Target, the PTS fructose transporter subunit IIA from Enterobacteriaceae: MAALTASCIDLNIQGNGAYSVLKQLATMALQNGFITDSHQFLQTLLLREKMHSTGFGSGVAVPHGKSACVKQPFVLFARKAQAIDWKASDGEDVNCWICLGVPQSGEEDQVKIIGTLCRKIIHQDFIHQLQQGDADQVLALLNQTLSS

Starting binder, a nanobody (VHH) of 126 residues: QVQLQESGGGLVQAGGSLRLSCAASERLSRLLFMGWFRQGPGKEREFAAAINLALDYPYYADSVKGRFTISRDNDKNTVYLQMNSLKPDDTAVYYCAATRARRRYSGTGREEYDYWGQGTQVTVSS

Here is the predicted structure of the unmutated complex.
Amino acid sequence: MAALTASCIDLNIQGNGAYSVLKQLATMALQNGFITDSHQFLQTLLLREKMHSTGFGSGVAVPHGKSACVKQPFVLFARKAQAIDWKASDGEDVNCWICLGVPQSGEEDQVKIIGTLCRKIIHQDFIHQLQQGDADQVLALLNQTLSS
Amino acid sequence: QVQLQESGGGLVQAGGSLRLSCAASERLSRLLFMGWFRQGPGKEREFAAAINLALDYPYYADSVKGRFTISRDNDKNTVYLQMNSLKPDDTAVYYCAATRARRRYSGTGREEYDYWGQGTQVTVSS
């Protein structure tokens, strides 16, 4: 997976619901050249959330999907000032999104990246940096976390 | 409030396989972790396997890694534990457990789980 660049980070996304946030994430993926079809990727993200909310707790969610429209594995990060309902099982609203896309053949990459995130999200200082860091700090954090 | 019902236990020869099922009384989408603990004769209840249901990510104890596989069926509100290459040391009562809350330690400590099944016996003969 290529390293994240500044265009992979948006700390001030807008919108009032899950559809709007996922649509912005798909648009970001298209604008970065990671996917060939933002509508197809949006549908992948929506279907994945419908199976089980990707809100893993403490205001963070991991929308993700495997799709033929994805050219290479990628990660995006978005933050919103006001949290919104993501149906997380801890009952907390979500204001940070780590979005992951992988090609149709990218199951191993998806499992690896999700596993890395699962090991980091138990640490409160990791969560705090995602929620409070500036763009350079968040970019460095995610690149360091996902380098392997 | 969440009821868990295990099934699939029994007697099996060493090297054999069993699949355990745990049906939850509510949709898996309302749970964060679901997993399996086991208690062998004279031992404390220990972690065997769990799944983070939000991220679909499995965790395994070192003693079962590579032999056991946890999976889910959202339509049946059920989690499965496929146990292959069974050894006499795997003999235990297997308990299904679930929780809604994220805790500091992700899924492997029994104190992290709020809901428990009654257990199903697995006996592996030599």

The site joined a target loop running from His52 to Ser58, a helical surface bearing Ile114, Gly115 and Cys118, and a second loop at Ser89. Residues are numbered sequentially along each chain, without an antibody numbering scheme. All structures and changes in binding described here were predicted by computation, and none was measured.

In the starting design, target His52 was a hub. It formed hydrogen bonds with the binder's framework residue Arg72 and the backbones of Leu31 and Leu53, while binder Ser29 and Leu53 rested against it. In CDR2, Ala54 lay against target Thr54 and bonded through its backbone to target Arg48. Binder Leu55 met a hydrophobic patch of target Phe56, Val62, Ile114 and Cys118, and binder Tyr57 covered the adjoining helix. From CDR3, the backbone of Arg100 bonded to target Ser89, while Arg102 lay along target Phe56 and Gly57 and bonded to Ser58 and the backbone of Ile121. Each variant was compared with the template, meaning the best design up to that point.

The first variant combined Arg104→Gln and Ser106→Val in CDR3, and it ranked about level with the starting design. Both original residues had only grazed target Ile122. Gln104 now rested against target Gln124 and Val106 against Ile122, a reasonable partner for a small hydrophobic side chain. However, binder Leu55 and Tyr57 both lost contact with target Ile114, which may have offset the new packing. Neither mutation was kept.

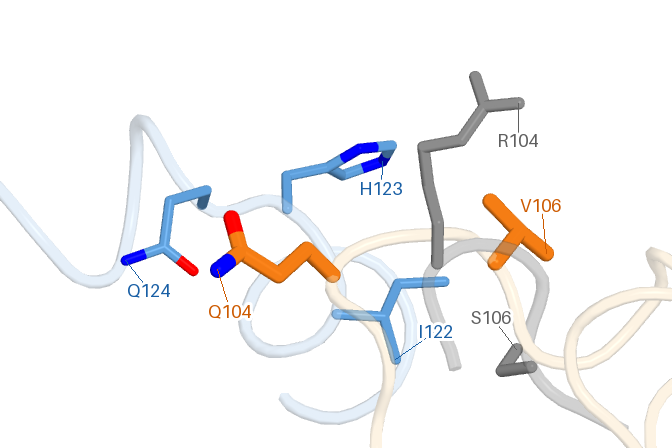
Arg104→Gln and Ser106→Val beside target Ile122, His123 and Gln124, with old side chains in gray, new ones in orange and target residues in blue. Each close-up shows one of several predicted models, with close polar atoms joined by dashes; a bond that most other predictions lack is treated as absent in the text.

Ser29→Arg, in CDR1, left the modelled interface essentially unchanged. Arginine leaned on target His52 just as serine had, and its extra length and positive charge found no new partner. The starting design remained the template.

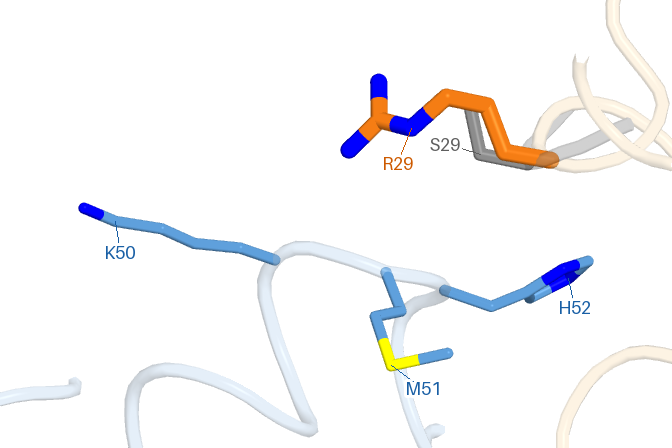
Ser29→Arg with target Lys50, Met51 and His52.

With Ser29→Gln in CDR1 and Tyr105→Thr in CDR3, the modelled interface improved. Gln29 kept the contact with target His52 and added a hydrogen bond to the backbone of target Met51, plausibly because its amide reached farther than the serine hydroxyl. Tyr105 had made no consistent contact, and Thr105 only brushed target Ile122. The new bond was the more visible explanation, but neither mutation was tested alone, so the credit belonged to the pair. Both entered the template.

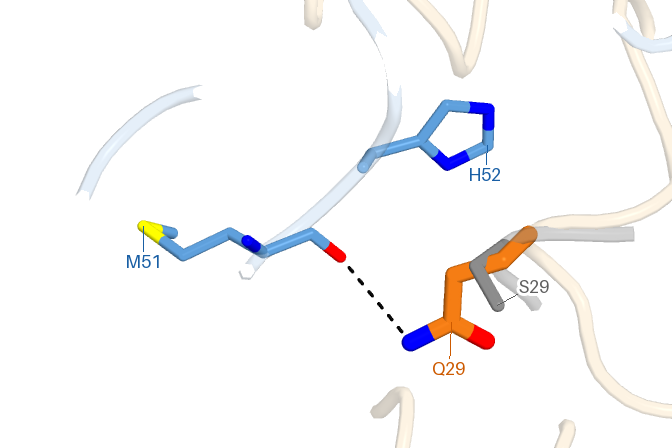
Ser29→Gln with target Met51 and His52.

Ala54→Ser, in CDR2, brought neither a predicted gain nor a loss. The backbone bond to target Arg48 survived, and the new hydroxyl bonded to the backbones of target Ser53 and Gly55. A hydroxyl must give up bonds to water when it enters an interface, and that cost may have cancelled the benefit. Alanine stayed.

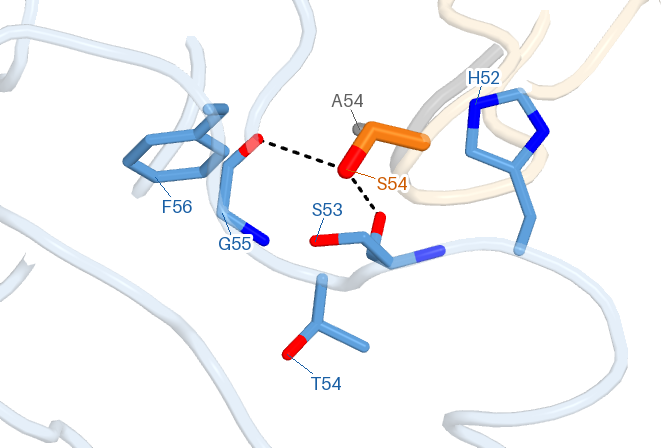
Ala54→Ser beside the target loop from His52 to Phe56.

The variant carrying Leu55→Phe in CDR2 ranked worse. In this template, leucine contacted target Val62 and Cys118, and phenylalanine extended that set to Thr54, Phe56, His64 and Ile114. Elsewhere, binder Gln29 exchanged its bond to the Met51 backbone for one from its own backbone to target His52, and binder Arg102 came to rest on target Ile121. Binder Leu32 lost target Phe56, and binder Tyr57 lost target Ile114. The rigid ring seemed to have won its contacts by displacing its neighbours, and it was not kept.

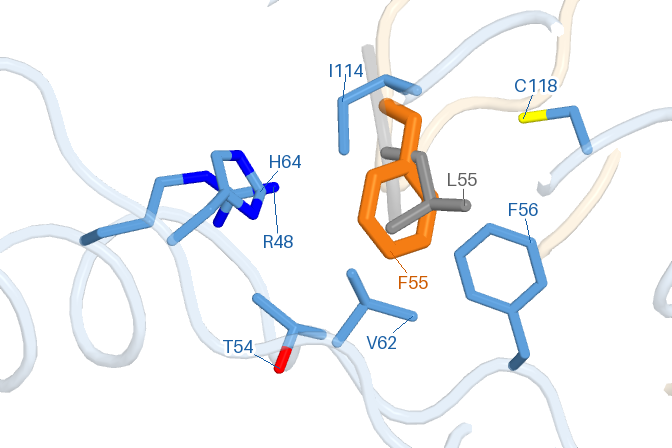
Leu55→Phe among target Thr54, Phe56, Val62, His64, Ile114 and Cys118.

Arg102→Ser, in CDR3, made no appreciable difference to the ranking. Although well connected in the starting design, Arg102 had no persistent contact in the current template. Serine settled against target Phe56, and binder Arg104 picked up target Gln124. The long, charged side chain therefore appeared dispensable, but with no advantage to replacing it, the template was left alone.

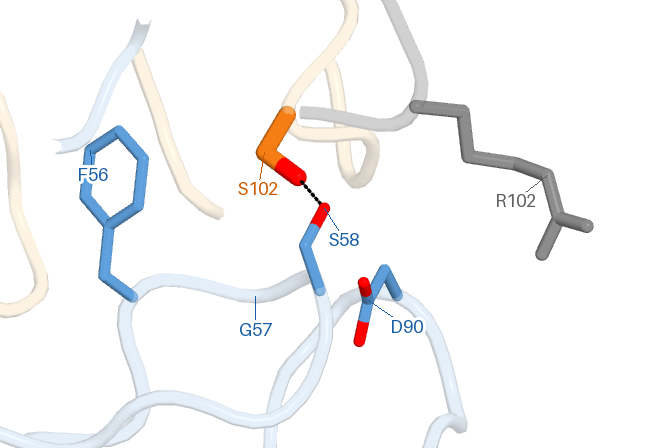
Arg102→Ser with target Phe56, Gly57, Ser58 and Asp90.

Leu31→His in CDR1, together with Tyr59→Ile in CDR2, gave a predicted loss. Position 31 no longer made its backbone bond to target His52, and the histidine only skimmed His52 and Ser89. The bond from the binder's Arg100 backbone to Ser89 disappeared too, as did the faint contact between binder position 59 and target Cys118. A more polar residue at 31 may have unsettled CDR1, although the mutation at 59 could also have contributed. Both were discarded.

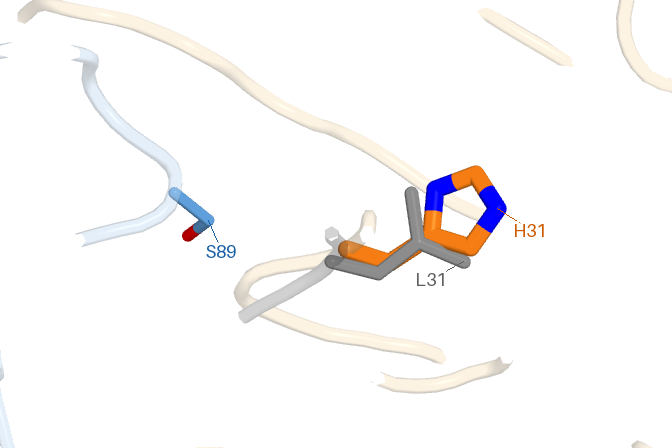
Leu31→His near target Ser89.

After Leu55→Ile in CDR2, the design ranked far worse. Leucine had sat against target Val62 and Cys118, whereas the variant could not be placed reliably on the target, leaving no new contacts to interpret. The two side chains match in size and are similarly hydrophobic, so shape was the likely cause: isoleucine branches next to the backbone, where there may have been little room. The template retained leucine.

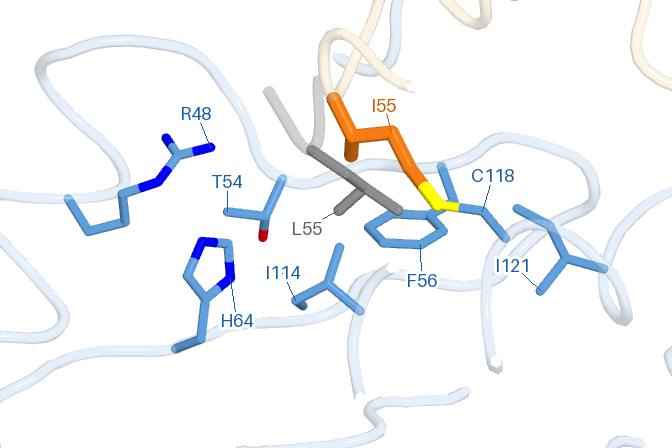
Leu55→Ile with target Thr54, Phe56, His64, Ile114, Cys118 and Ile121.

Leu55→Met, at the same position, ranked on a par with the template. Methionine preserved the contacts with target Val62 and Cys118 and also reached Phe56 and Ile114. Taken with the other substitutions here, this suggested that the patch accepted a hydrophobic chain that was slim near the backbone and free of a bulky ring. The wider contact brought no predicted gain, so Leu55 remained.

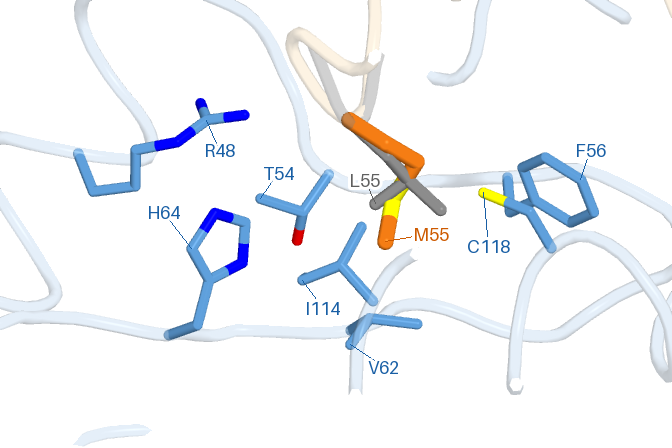
Leu55→Met among target Phe56, Val62, His64, Ile114 and Cys118.

Pairing Ala54→Leu in CDR2 with Ser106→His in CDR3 produced a large predicted loss. In the template, the Ala54 backbone bonded to target Arg48, and Ser106 made only glancing contact with target Ile122. The variant yielded no trustworthy binding arrangement. Since alanine and serine both fitted at 54, close to the target's backbone, leucine may have been too large, but an effect of His106 could not be excluded. Neither was carried forward.

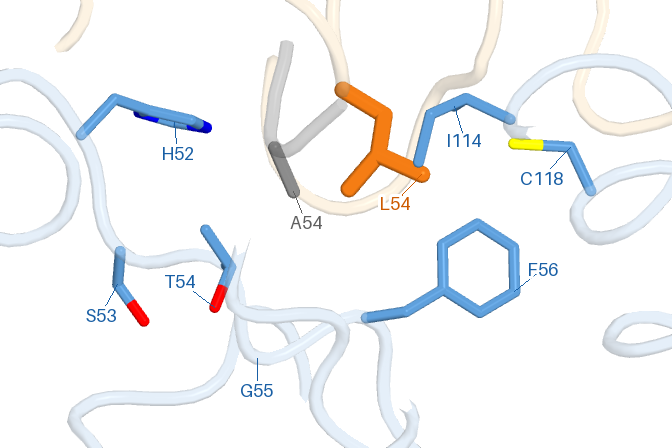
Ala54→Leu with the target loop from His52 to Phe56, and target Ile114 and Cys118.

A variant with Leu32→Trp in CDR1 and Arg100→Ser in CDR3 ranked far worse. Leu32 had rested on target Phe56 and the Arg100 backbone had bonded to target Ser89, but the mutated binder's position was too uncertain for contacts to be assigned. Tryptophan might have crowded Phe56, or the loss of arginine might have altered the shape of CDR3. The two effects could not be separated, and the template stood.

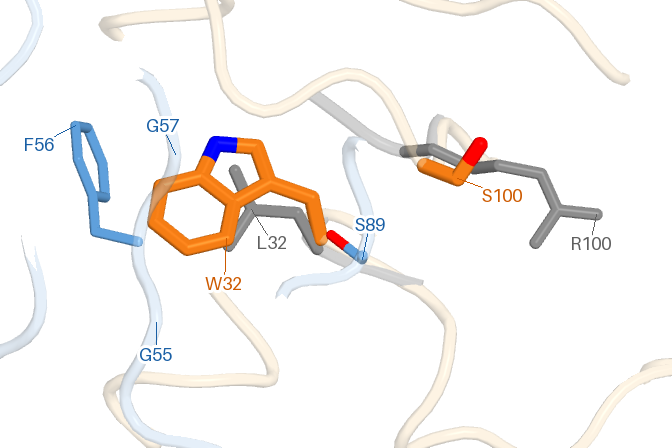
Leu32→Trp and Arg100→Ser, overlaid on the template's pose, with target Gly55, Phe56, Gly57 and Ser89.

Leu31→Phe, in CDR1, delivered a predicted gain. Both residues made the same backbone hydrogen bond to target His52, so the contacts did not explain the result. The aromatic ring may have supported the loop in a shape suited to that bond. Because the mutation was made alone, the gain could be assigned to it, and Phe31 joined the template.

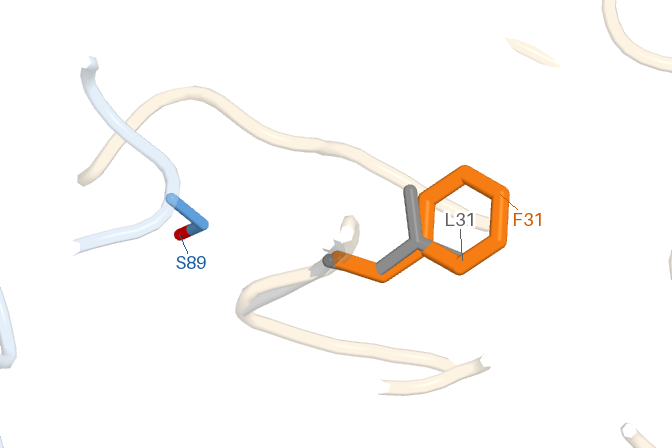
Leu31→Phe near target Ser89.

When Leu32→Lys in CDR1 was combined with Thr108→Val in CDR3, the modelled interface deteriorated sharply. Lysine still lay against target Phe56 and even bonded to its backbone, and binder Arg104 gained contact with target Gln124. However, binder Phe31 lost its backbone bond to target His52. Position 108 had no lasting contact before or after. A charge in place of a hydrophobic residue may have distorted CDR1, though an indirect effect of Val108 remained possible. The pair was dropped.

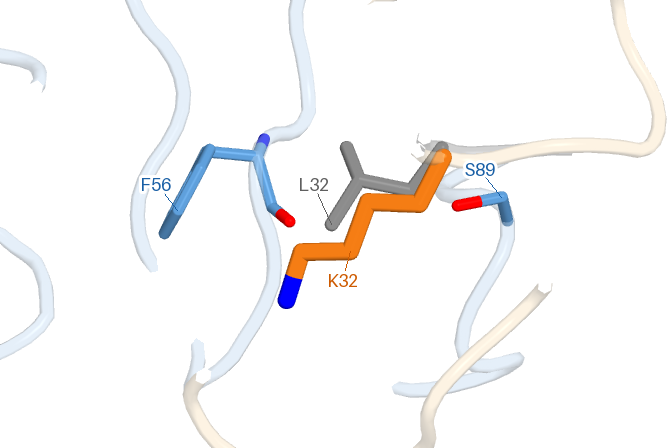
Leu32→Lys with target Phe56 and Ser89.

Leu32→Phe in CDR1 and Arg100→Asp in CDR3 together led to a large predicted loss. No dependable complex emerged, so the fate of their respective contacts with target Phe56 and Ser89 could not be read. Extra bulk at 32 was one possible cause, and a negative charge at 100, near target Asp90, was another. Leu32 and Arg100 were retained.

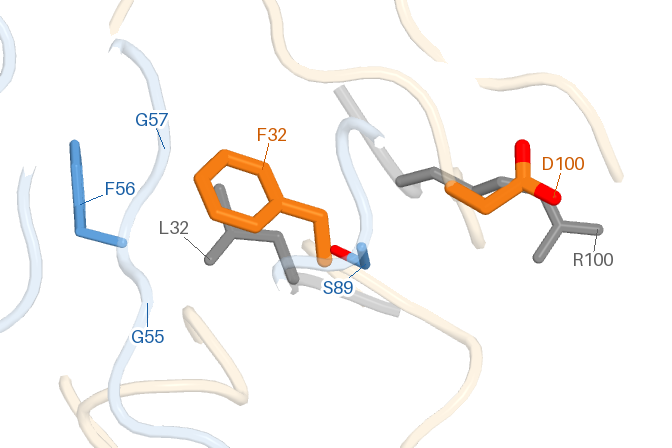
Leu32→Phe and Arg100→Asp with target Gly55, Phe56, Gly57 and Ser89.

The variant with Ala101→Gly in CDR3 ranked better. Alanine had made no regular contact and glycine only grazed target Asp90, but other binder residues gained. The Leu32 backbone bonded to target Ser89, the Arg100 backbone bonded to the backbone of Asp90, and Arg104 settled against target Gln124. Glycine permits backbone angles that are unfavorable for alanine, which probably let CDR3 fit the target more closely. The mutation was kept.

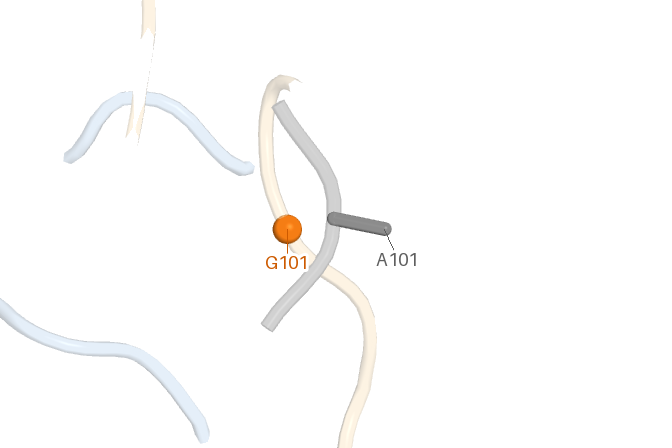
Ala101→Gly in the binder, with no target residue near enough to be drawn.

The best design overall carried Ser29→Gln, Leu31→Phe, Ala101→Gly and Tyr105→Thr. It ranked far better than the starting design, and its interface was predicted with confidence.

Final sequence: QVQLQESGGGLVQAGGSLRLSCAASERLQRFLFMGWFRQGPGKEREFAAAINLALDYPYYADSVKGRFTISRDNDKNTVYLQMNSLKPDDTAVYYCAATRGRRRTSGTGREEYDYWGQGTQVTVSS

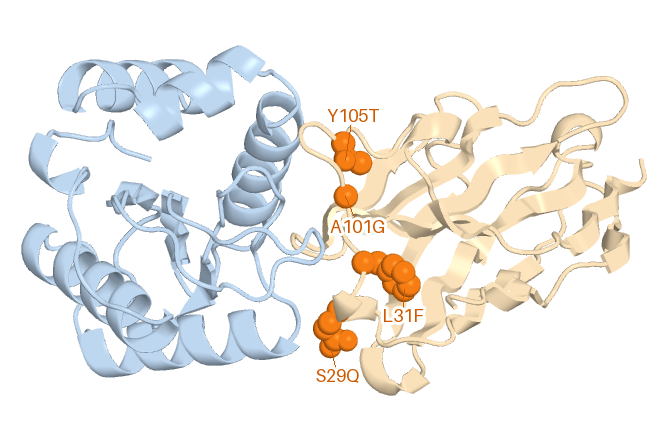
The whole final complex, with the target in pale blue, the binder in pale orange and the side chains that differ from the start as orange spheres.

The predictions favored a binder that held the two target loops with hydrogen bonds and covered the hydrophobic patch without crowding it. Target Met51 and His52 were engaged by binder Gln29, the backbones of Phe31 and Leu53, and framework residues Arg72 and Asn74. Glutamine at 29 was favored in company with Thr105, and phenylalanine was preferred to leucine at 31. The patch around target Phe56, Val62, Ile114 and Cys118 suited leucine or methionine at binder position 55, flanked by Leu32, Tyr57 and a small residue, alanine or serine, at 54. Target Ser89 and Asp90 were held through the binder's backbone at 32 and 100, with glycine favored at 101, while binder Arg104 rested on target Ile122 and Gln124.

The clearest things to avoid in the predictions were isoleucine and phenylalanine at binder position 55. Histidine at 31, bulk or charge at 32, leucine at 54 and replacements of Arg100 were also suspect, though each was seen only alongside another mutation. Extra side-chain contacts often brought no predicted gain, and the favored designs all preserved the binder's backbone bonds to target His52 and Ser89.